A lysine projects from a helix of the target, the Asp23/Gls24 family envelope stress response protein of Metamycoplasma salivarium, into a ring of mostly polar side chains on the binder, a nanobody. Every structure and binding effect described here is predicted by computation, and none has been measured in a laboratory.

Target sequence: MEIEKLNEILISTIKTIAGIVEIRTINDEKLIVEYVKNNKSVVNIKLGIVLLTNAYAKTIVEELHQQISYCLAKLNIKIKVLDVYIKGTR

Starting nanobody: QVQLVESGGGLVQAGGSLRLSCAASGSIDNILSMGWYRQAPGKQRELVAAITDSGAKLYADSVKGRFTISRDNAKNTVYLQMNSLKPGDTAVYYCNLEKLEDGDPEEYWGQGTQVTVSS

Backbone model:
Amino acid sequence: MEIEKLNEILISTIKTIAGIVEIRTINDEKLIVEYVKNNKSVVNIKLGIVLLTNAYAKTIVEELHQQISYCLAKLNIKIKVLDVYIKGTR
Amino acid sequence: QVQLVESGGGLVQAGGSLRLSCAASGSIDNILSMGWYRQAPGKQRELVAAITDSGAKLYADSVKGRFTISRDNAKNTVYLQMNSLKPGDTAVYYCNLEKLEDGDPEEYWGQGTQVTVSS
């Protein structure tokens, strides 16, 4: 699958999670996802999120991990790294 | 009852590194997350980094690229590798463990370890 399409699928999935108000890329990158070393069955995912005030970051990150893992499993893709950076609240 | 034992704090010069450890013991079934918070004088306690049961890692943006959390599940121990330390990282660092008890989330805290970064 083209990496840009995989990125769109992930963004759409993450946007459905209650408590997340914004999704950002990291370090001026255009995408949150990359394949590991020419292995199209394994990805690294790194993103920033902005949360609702009073949102529980740990619970949201666990839900995020579960939802994207389920989505990727249907594509026979596994997550090697999932790093989430809390950019703020609003 | 959960006990958290922190170690690895201390005094370090700016640009230096420290590695914090936190070992959990007691009733440590159904762990939801382990991680680190910090509190500087006059400020609120803030999340630094956490690792969830499924292995996702969560970081405050202020430590991005400098701190790395890891977990040894066999020892129920979480580590915080702190590189490129800045004076603004000076704080008491608290280990945190969240678990389910009878279906309800409960949090446990260590006593804290001081990290002081001199310029």
């Amino acid at each position: 699958m083209e990496i840009e399409k995989l990125n769109e699928i992930l963004i759409s999935t993450i946007k459905t999670i209650a408590g997340i108000v914004e999704i950002r890329t990291i370090n001026d990158e255009k995408l949150i996802v990359e394949y590991v070393k020419n292995n199209k069955s394994v990805v690294n995912i790194k993103l920033g999120i902005v949360l609702l005030t009073n949102a529980y970051a740990k619970t949201i990150v666990e839900e995020l991990h579960q939802q994207i893992s389920y989505c990727l499993a249907k594509l026979n893709i596994k997550i090697k790294v999932l790093d989430v950076y809390i950019k703020g609240t609003r | 009852q959960v006990q958290l034992v922190e170690s690895g704090g201390g005094l370090v010069q700016a640009g230096g590194s420290l590695r914090l450890s936190c070992a959990a013991s007691g009733s440590i079934d159904n762990i939801l997350s382990m991680g680190w918070y910090r509190q500087a004088p006059g400020k609120q306690r803030e999340l630094v980094a956490a690792i969830t049961d499924s292995g996702a890692k969560l970081y405050a943006d202020s430590v991005k690229g400098r701190f790395t959390i890891s977990r040894d599940n066999a020892k129920n121990t979480v580590y915080l590798q702190m590189n490129s330390l800045k004076p603004g990282d000076t704080a008491v660092y608290y280990c945190n463990l969240e678990k389910l008890e009878d279906g309800d989330p409960e949090e446990y805290w260590g006593q804290g370890t001081q990290v002081t970064v001199s310029s």

Numbering runs sequentially along each chain and follows no antibody convention. The lysine is target K58, which hydrogen-bonds to binder S33, Y37 and N96 and forms a salt bridge with binder E107. Farther along the helix, target E62 and H65 meet the nanobody's CDR2 loop. Binder K57, Y59 and D61 pair backbone to backbone with a target strand running from L82 to I86.

## Y59L

The binder mutation Y59L is predicted to impair binding relative to the starting design, which remains the current lead. Leucine keeps the backbone hydrogen bonds to target V84 and I86 and still rests against Y85. The contacts do not explain the loss, though an aromatic ring may fit that tyrosine better.

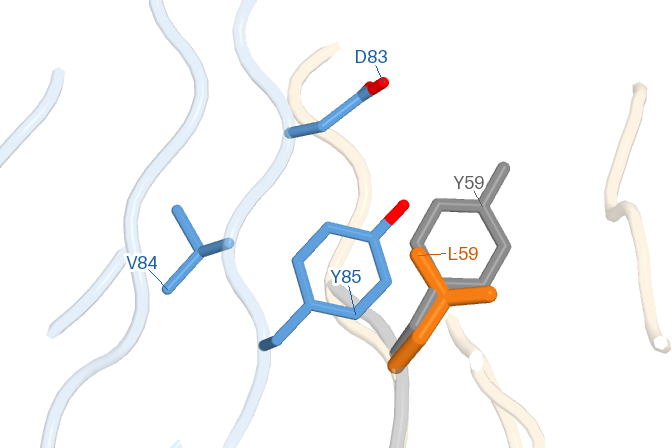
Binder Y59L beside target D83, V84 and Y85, with the old side chain gray, the new one orange and target residues blue. Here and below, any dashes link polar atoms that lie close in one sampled model; a bond that most other predictions lack is treated as absent in the text.

## A50E

With A50E, the modelled interface deteriorates sharply. Alanine lies against target K58, and glutamate keeps that contact while adding a salt bridge. However, binder T52 and S54 lose their hydrogen bonds to target E62, suggesting that the larger side chain disturbs CDR2.

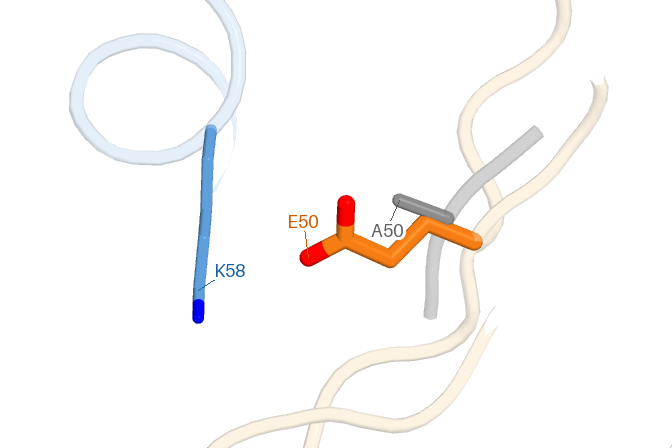
Binder A50E with target K58.

## S54T

S54T is disfavored by the calculation. Serine hydrogen-bonds to target E62 and H65 and lies against the histidine, whereas threonine retains only the hydrogen bond to H65. Its extra methyl group may keep the hydroxyl from serving both partners.

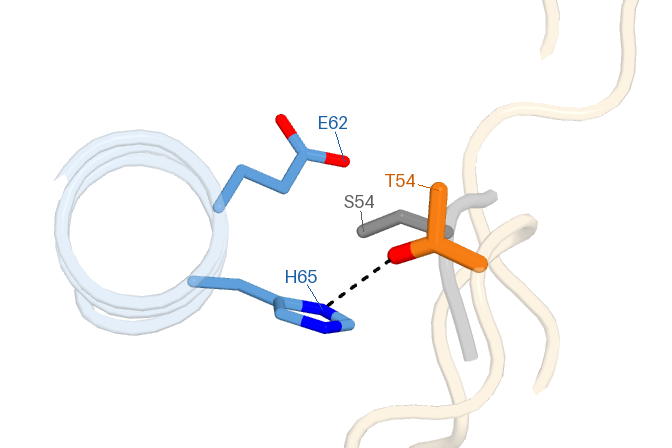
Binder S54T near target E62 and H65.

## K57E

K57E is expected to hurt considerably. The backbone hydrogen bonds from this position to target L82 and V84 disappear, leaving no lasting contact. Repulsion from D83, which lies between them on the target strand, is a plausible cause.

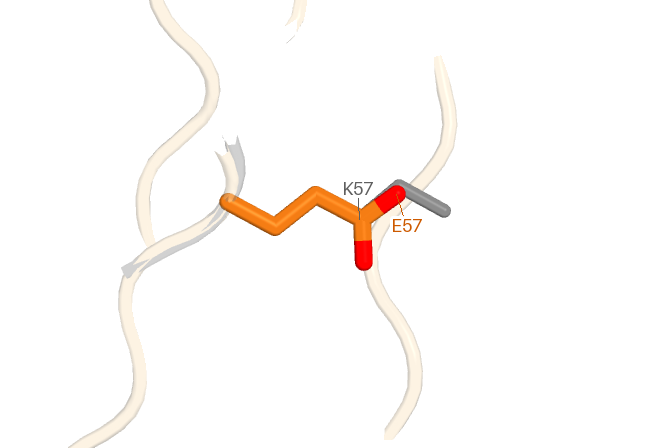
K57E, with the old binder overlaid on the new pose and no target residue near enough to draw.

## G55K

G55K leaves predicted binding essentially unchanged, so the current lead stays. Glycine only grazes target H65, and lysine finds no consistent partner, probably facing solvent. The histidine loses its hydrogen bond from binder S54 and its packing with A56, at no evident net cost.

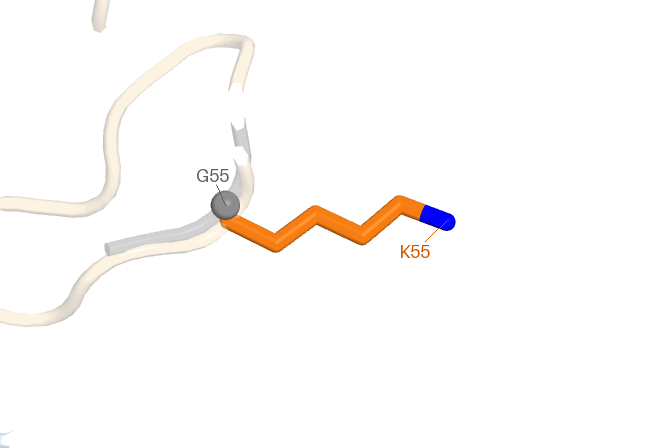
Binder G55K, with no target residue close enough to show.

## A56E

The calculation strongly disfavors A56E. Alanine nestles against target H65 and L82, between helix and strand, but the glutamate candidate cannot be placed reliably on the target. The space may be too tight for a long, charged side chain.

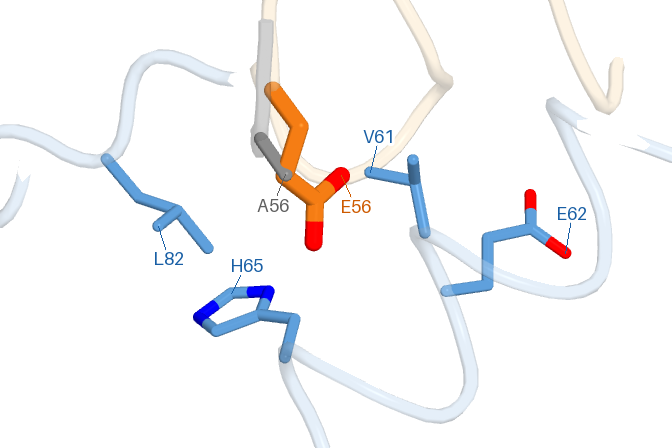
Binder A56E among target V61, E62, H65 and L82.

## S33Q

S33Q, in CDR1, is predicted to impair binding severely. Serine's hydrogen bond to target K58 gives way to simple packing, and binder S54 stops resting against target H65. Glutamine may be too long to aim its amide at the lysine's charged tip.

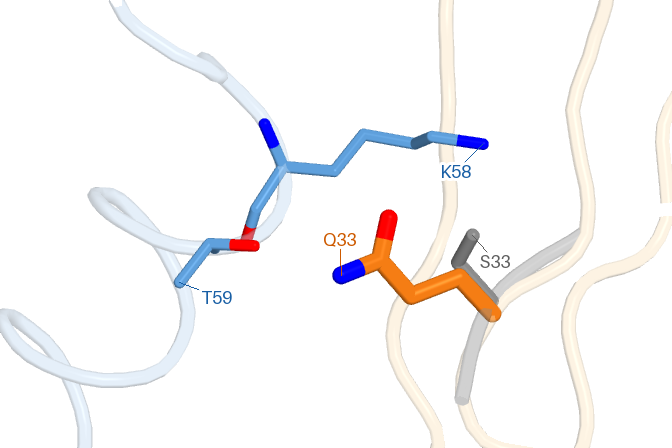
Binder S33Q next to target K58 and T59.

## S33A, L58F and E107D

Together, S33A, L58F and E107D are expected to hurt greatly. In the current lead, binder S33 and E107 make polar contacts with target K58, while binder L58 sits against target A57, K58, V61 and I86. The candidate has no dependable binding arrangement, and the damage cannot be assigned to any one mutation.

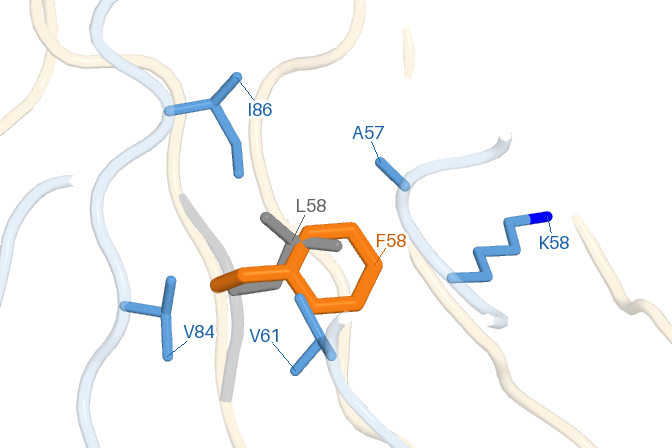
Binder L58F amid target A57, K58, V61, V84 and I86.

## Y59N

The modelled interface deteriorates with Y59N. Asparagine preserves the strand pairing and the contact with target Y85, and even adds a hydrogen bond to the backbone of target V84. Since leucine also falls short, tyrosine's broad ring may matter more than an extra polar bond.

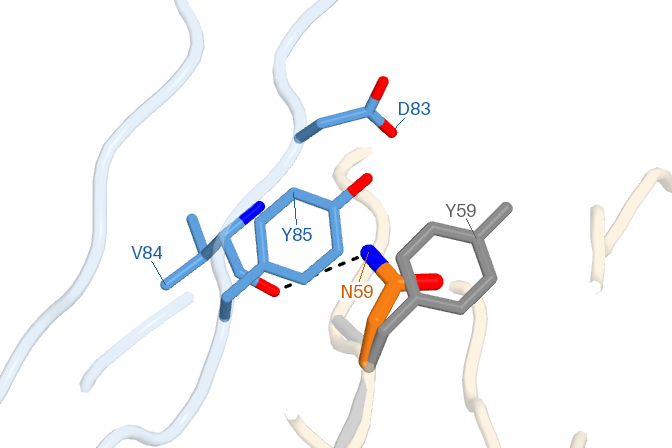
Binder Y59N alongside target D83, V84 and Y85.

## A56W

A56W is heavily disfavored by the calculation. Alanine's fit against target H65 and L82 is replaced by an uncertain placement of the whole nanobody. Tryptophan is uncharged, so bulk is the likely problem it shares with glutamate.

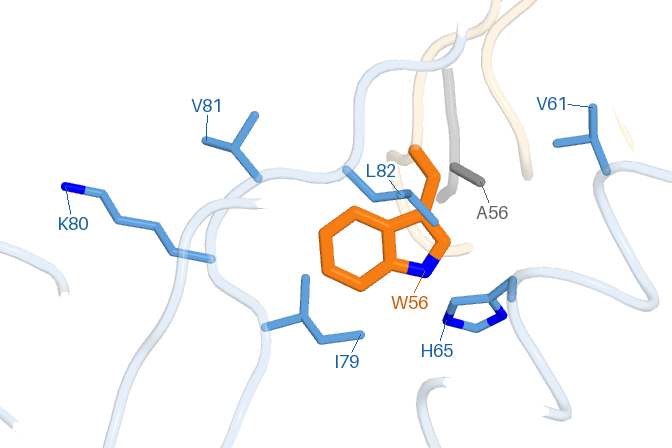
Binder A56W with target V61, H65 and I79 through L82.

## A56Y

A56Y is predicted to weaken binding greatly. Where alanine tucks against target H65 and L82, tyrosine yields no trustworthy complex, again suggesting a shortage of room.

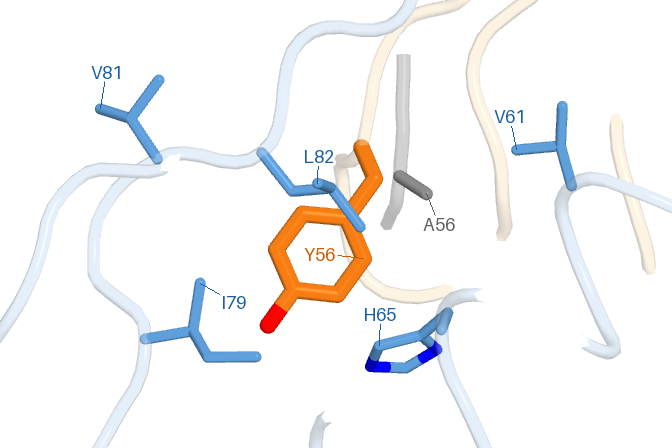
Binder A56Y near target V61, H65, I79, V81 and L82.

## T52Y, A56K and K57P

Combining T52Y, A56K and K57P is expected to hurt badly. The original residues engage target E62, H65 and the strand, whereas the candidate settles into no clear orientation. Added bulk could crowd the helix, and proline lacks the backbone NH used in strand pairing, but these effects cannot be separated.

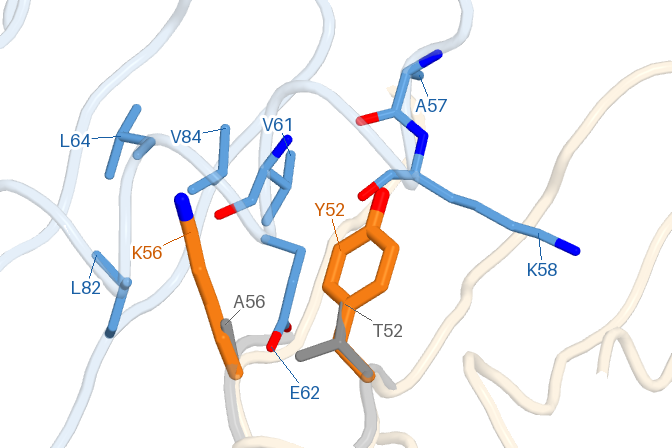
Binder T52Y and A56K overlaid on the earlier design's pose, with target residues including K58, V61, E62 and L82.

## A56G

A56G is predicted to improve binding, and this candidate becomes the current lead. Alanine's packing gives way to glancing contact with target V61, H65 and L82. Binder T52 now reaches target V61, and the backbone of binder S54 hydrogen-bonds to target E62.

There are trade-offs: binder S54 loses a hydrogen bond to target H65, binder D61 loses its backbone bond to target I86, and binder D53 approaches the similarly charged target E62. Removing the methyl group plausibly lets the loop settle closer to the helix, consistent with the poor showing of larger residues here.

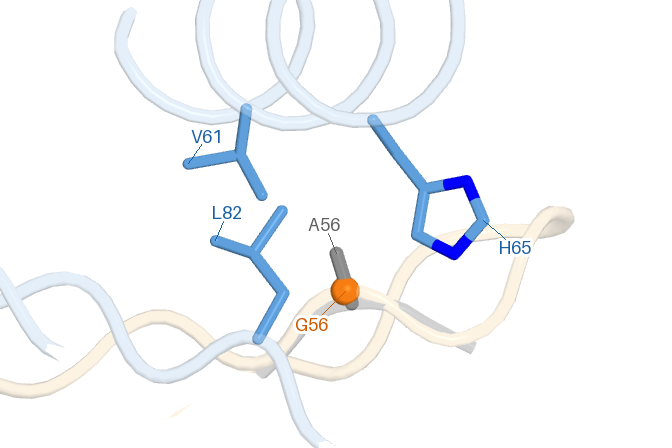
Binder A56G beside target V61, H65 and L82.

## T52N

Adding T52N to the current lead makes the modelled interface deteriorate markedly. Threonine lies against target V61 and E62 and hydrogen-bonds to the latter. Asparagine bonds to target E62 and H65 but gives up the packing, while binder S54 loses its hydrogen bonds to both. The amide may displace its neighbor's interactions.

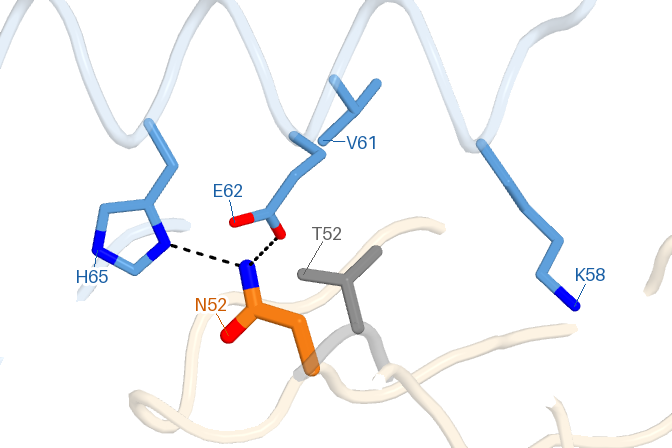
Binder T52N with target K58, V61, E62 and H65.

## L58R

L58R is strongly disfavored by the calculation. The binder's leucine fills a largely nonpolar patch formed by target A57, K58, V61, V84 and I86, and with arginine no convincing complex emerges. Burying a larger, positive group beside the target lysine is probably costly.

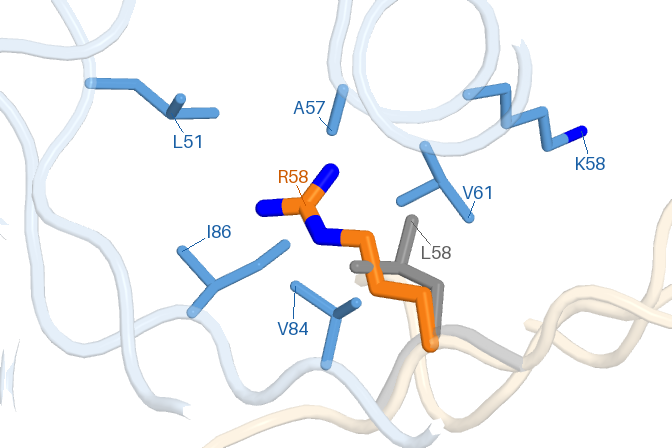
Binder L58R superimposed on the earlier design's pose, among target L51, A57, K58, V61, V84 and I86.

## K57R

K57R is expected to help, and it joins A56G in the current lead. Arginine retains lysine's backbone hydrogen bonds to target L82 and V84 and adds a salt bridge to D83. Its guanidinium group apparently reaches that carboxylate more readily, and the same target charge would explain why glutamate fares poorly here.

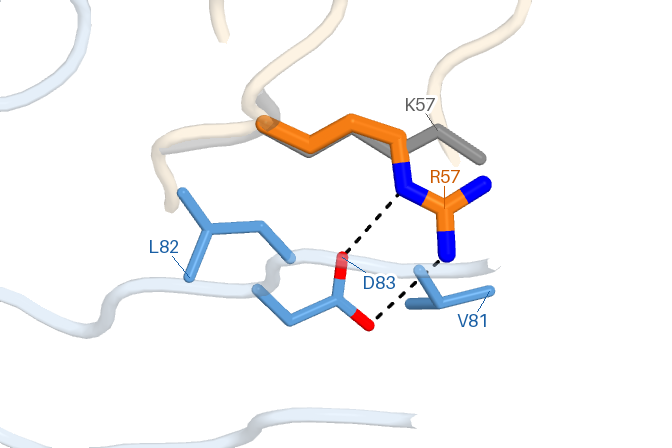
Binder K57R alongside target V81, L82 and D83.

## S33N, D53K and E106A

The modelled interface improves with S33N, D53K and E106A, and all are carried forward. Binder S33 only brushes target K58 in the preceding lead, whereas asparagine both hydrogen-bonds to it and lies against it, perhaps fitting where the longer glutamine cannot. D53K keeps a backbone hydrogen bond to target E62 while removing a negative charge beside it. Binder position 106 has no persistent target contact before or after. No candidate isolates these mutations, so the gain belongs to the set.

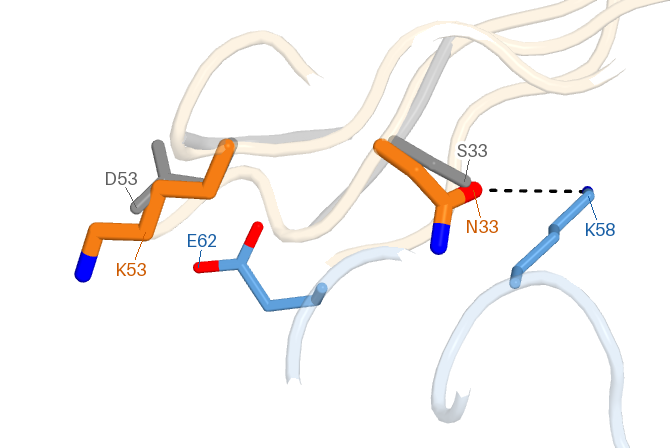
Binder D53K and S33N with target K58 and E62.

## What the target wants

The best design overall carries S33N, D53K, A56G, K57R and E106A, and is predicted to bind far better than the starting nanobody.

Final sequence: QVQLVESGGGLVQAGGSLRLSCAASGSIDNILNMGWYRQAPGKQRELVAAITKSGGRLYADSVKGRFTISRDNAKNTVYLQMNSLKPGDTAVYYCNLEKLEDGDPAEYWGQGTQVTVSS

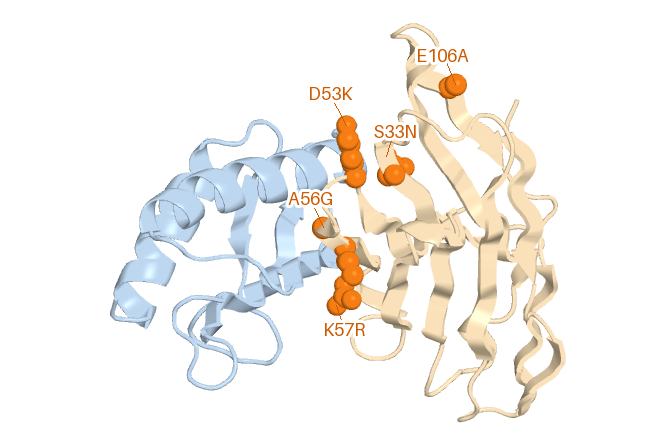
The whole final complex, with the target pale blue, the binder pale orange and side chains that differ from the start as orange spheres.

Around target K58, the predictions favor well-placed polar groups: binder N33, Y37 and N96, with a small alanine at 50. In the final model, binder E98 supplies the salt bridge to this lysine and also contacts target Y56.

Against target V61, E62 and H65, they favor a compact CDR2 with threonine at 52, serine at 54 and glycine at 56. Removing the acid at binder position 53 may also contribute.

Along the target strand, they favor intact backbone pairing, with binder R57 facing target D83, binder Y59 against target Y85 and binder D61 bridging to target K87. Binder L58 fills the nonpolar patch between strand and helix.

The calculations argue against bulk at binder position 56, glutamate at 50 or 57, glutamine at 33, arginine at 58 and loss of the ring at 59. Even the modest changes T52N and S54T are disfavored, and a new salt bridge or hydrogen bond is not expected to help if it costs CDR2 its existing hold on the helix.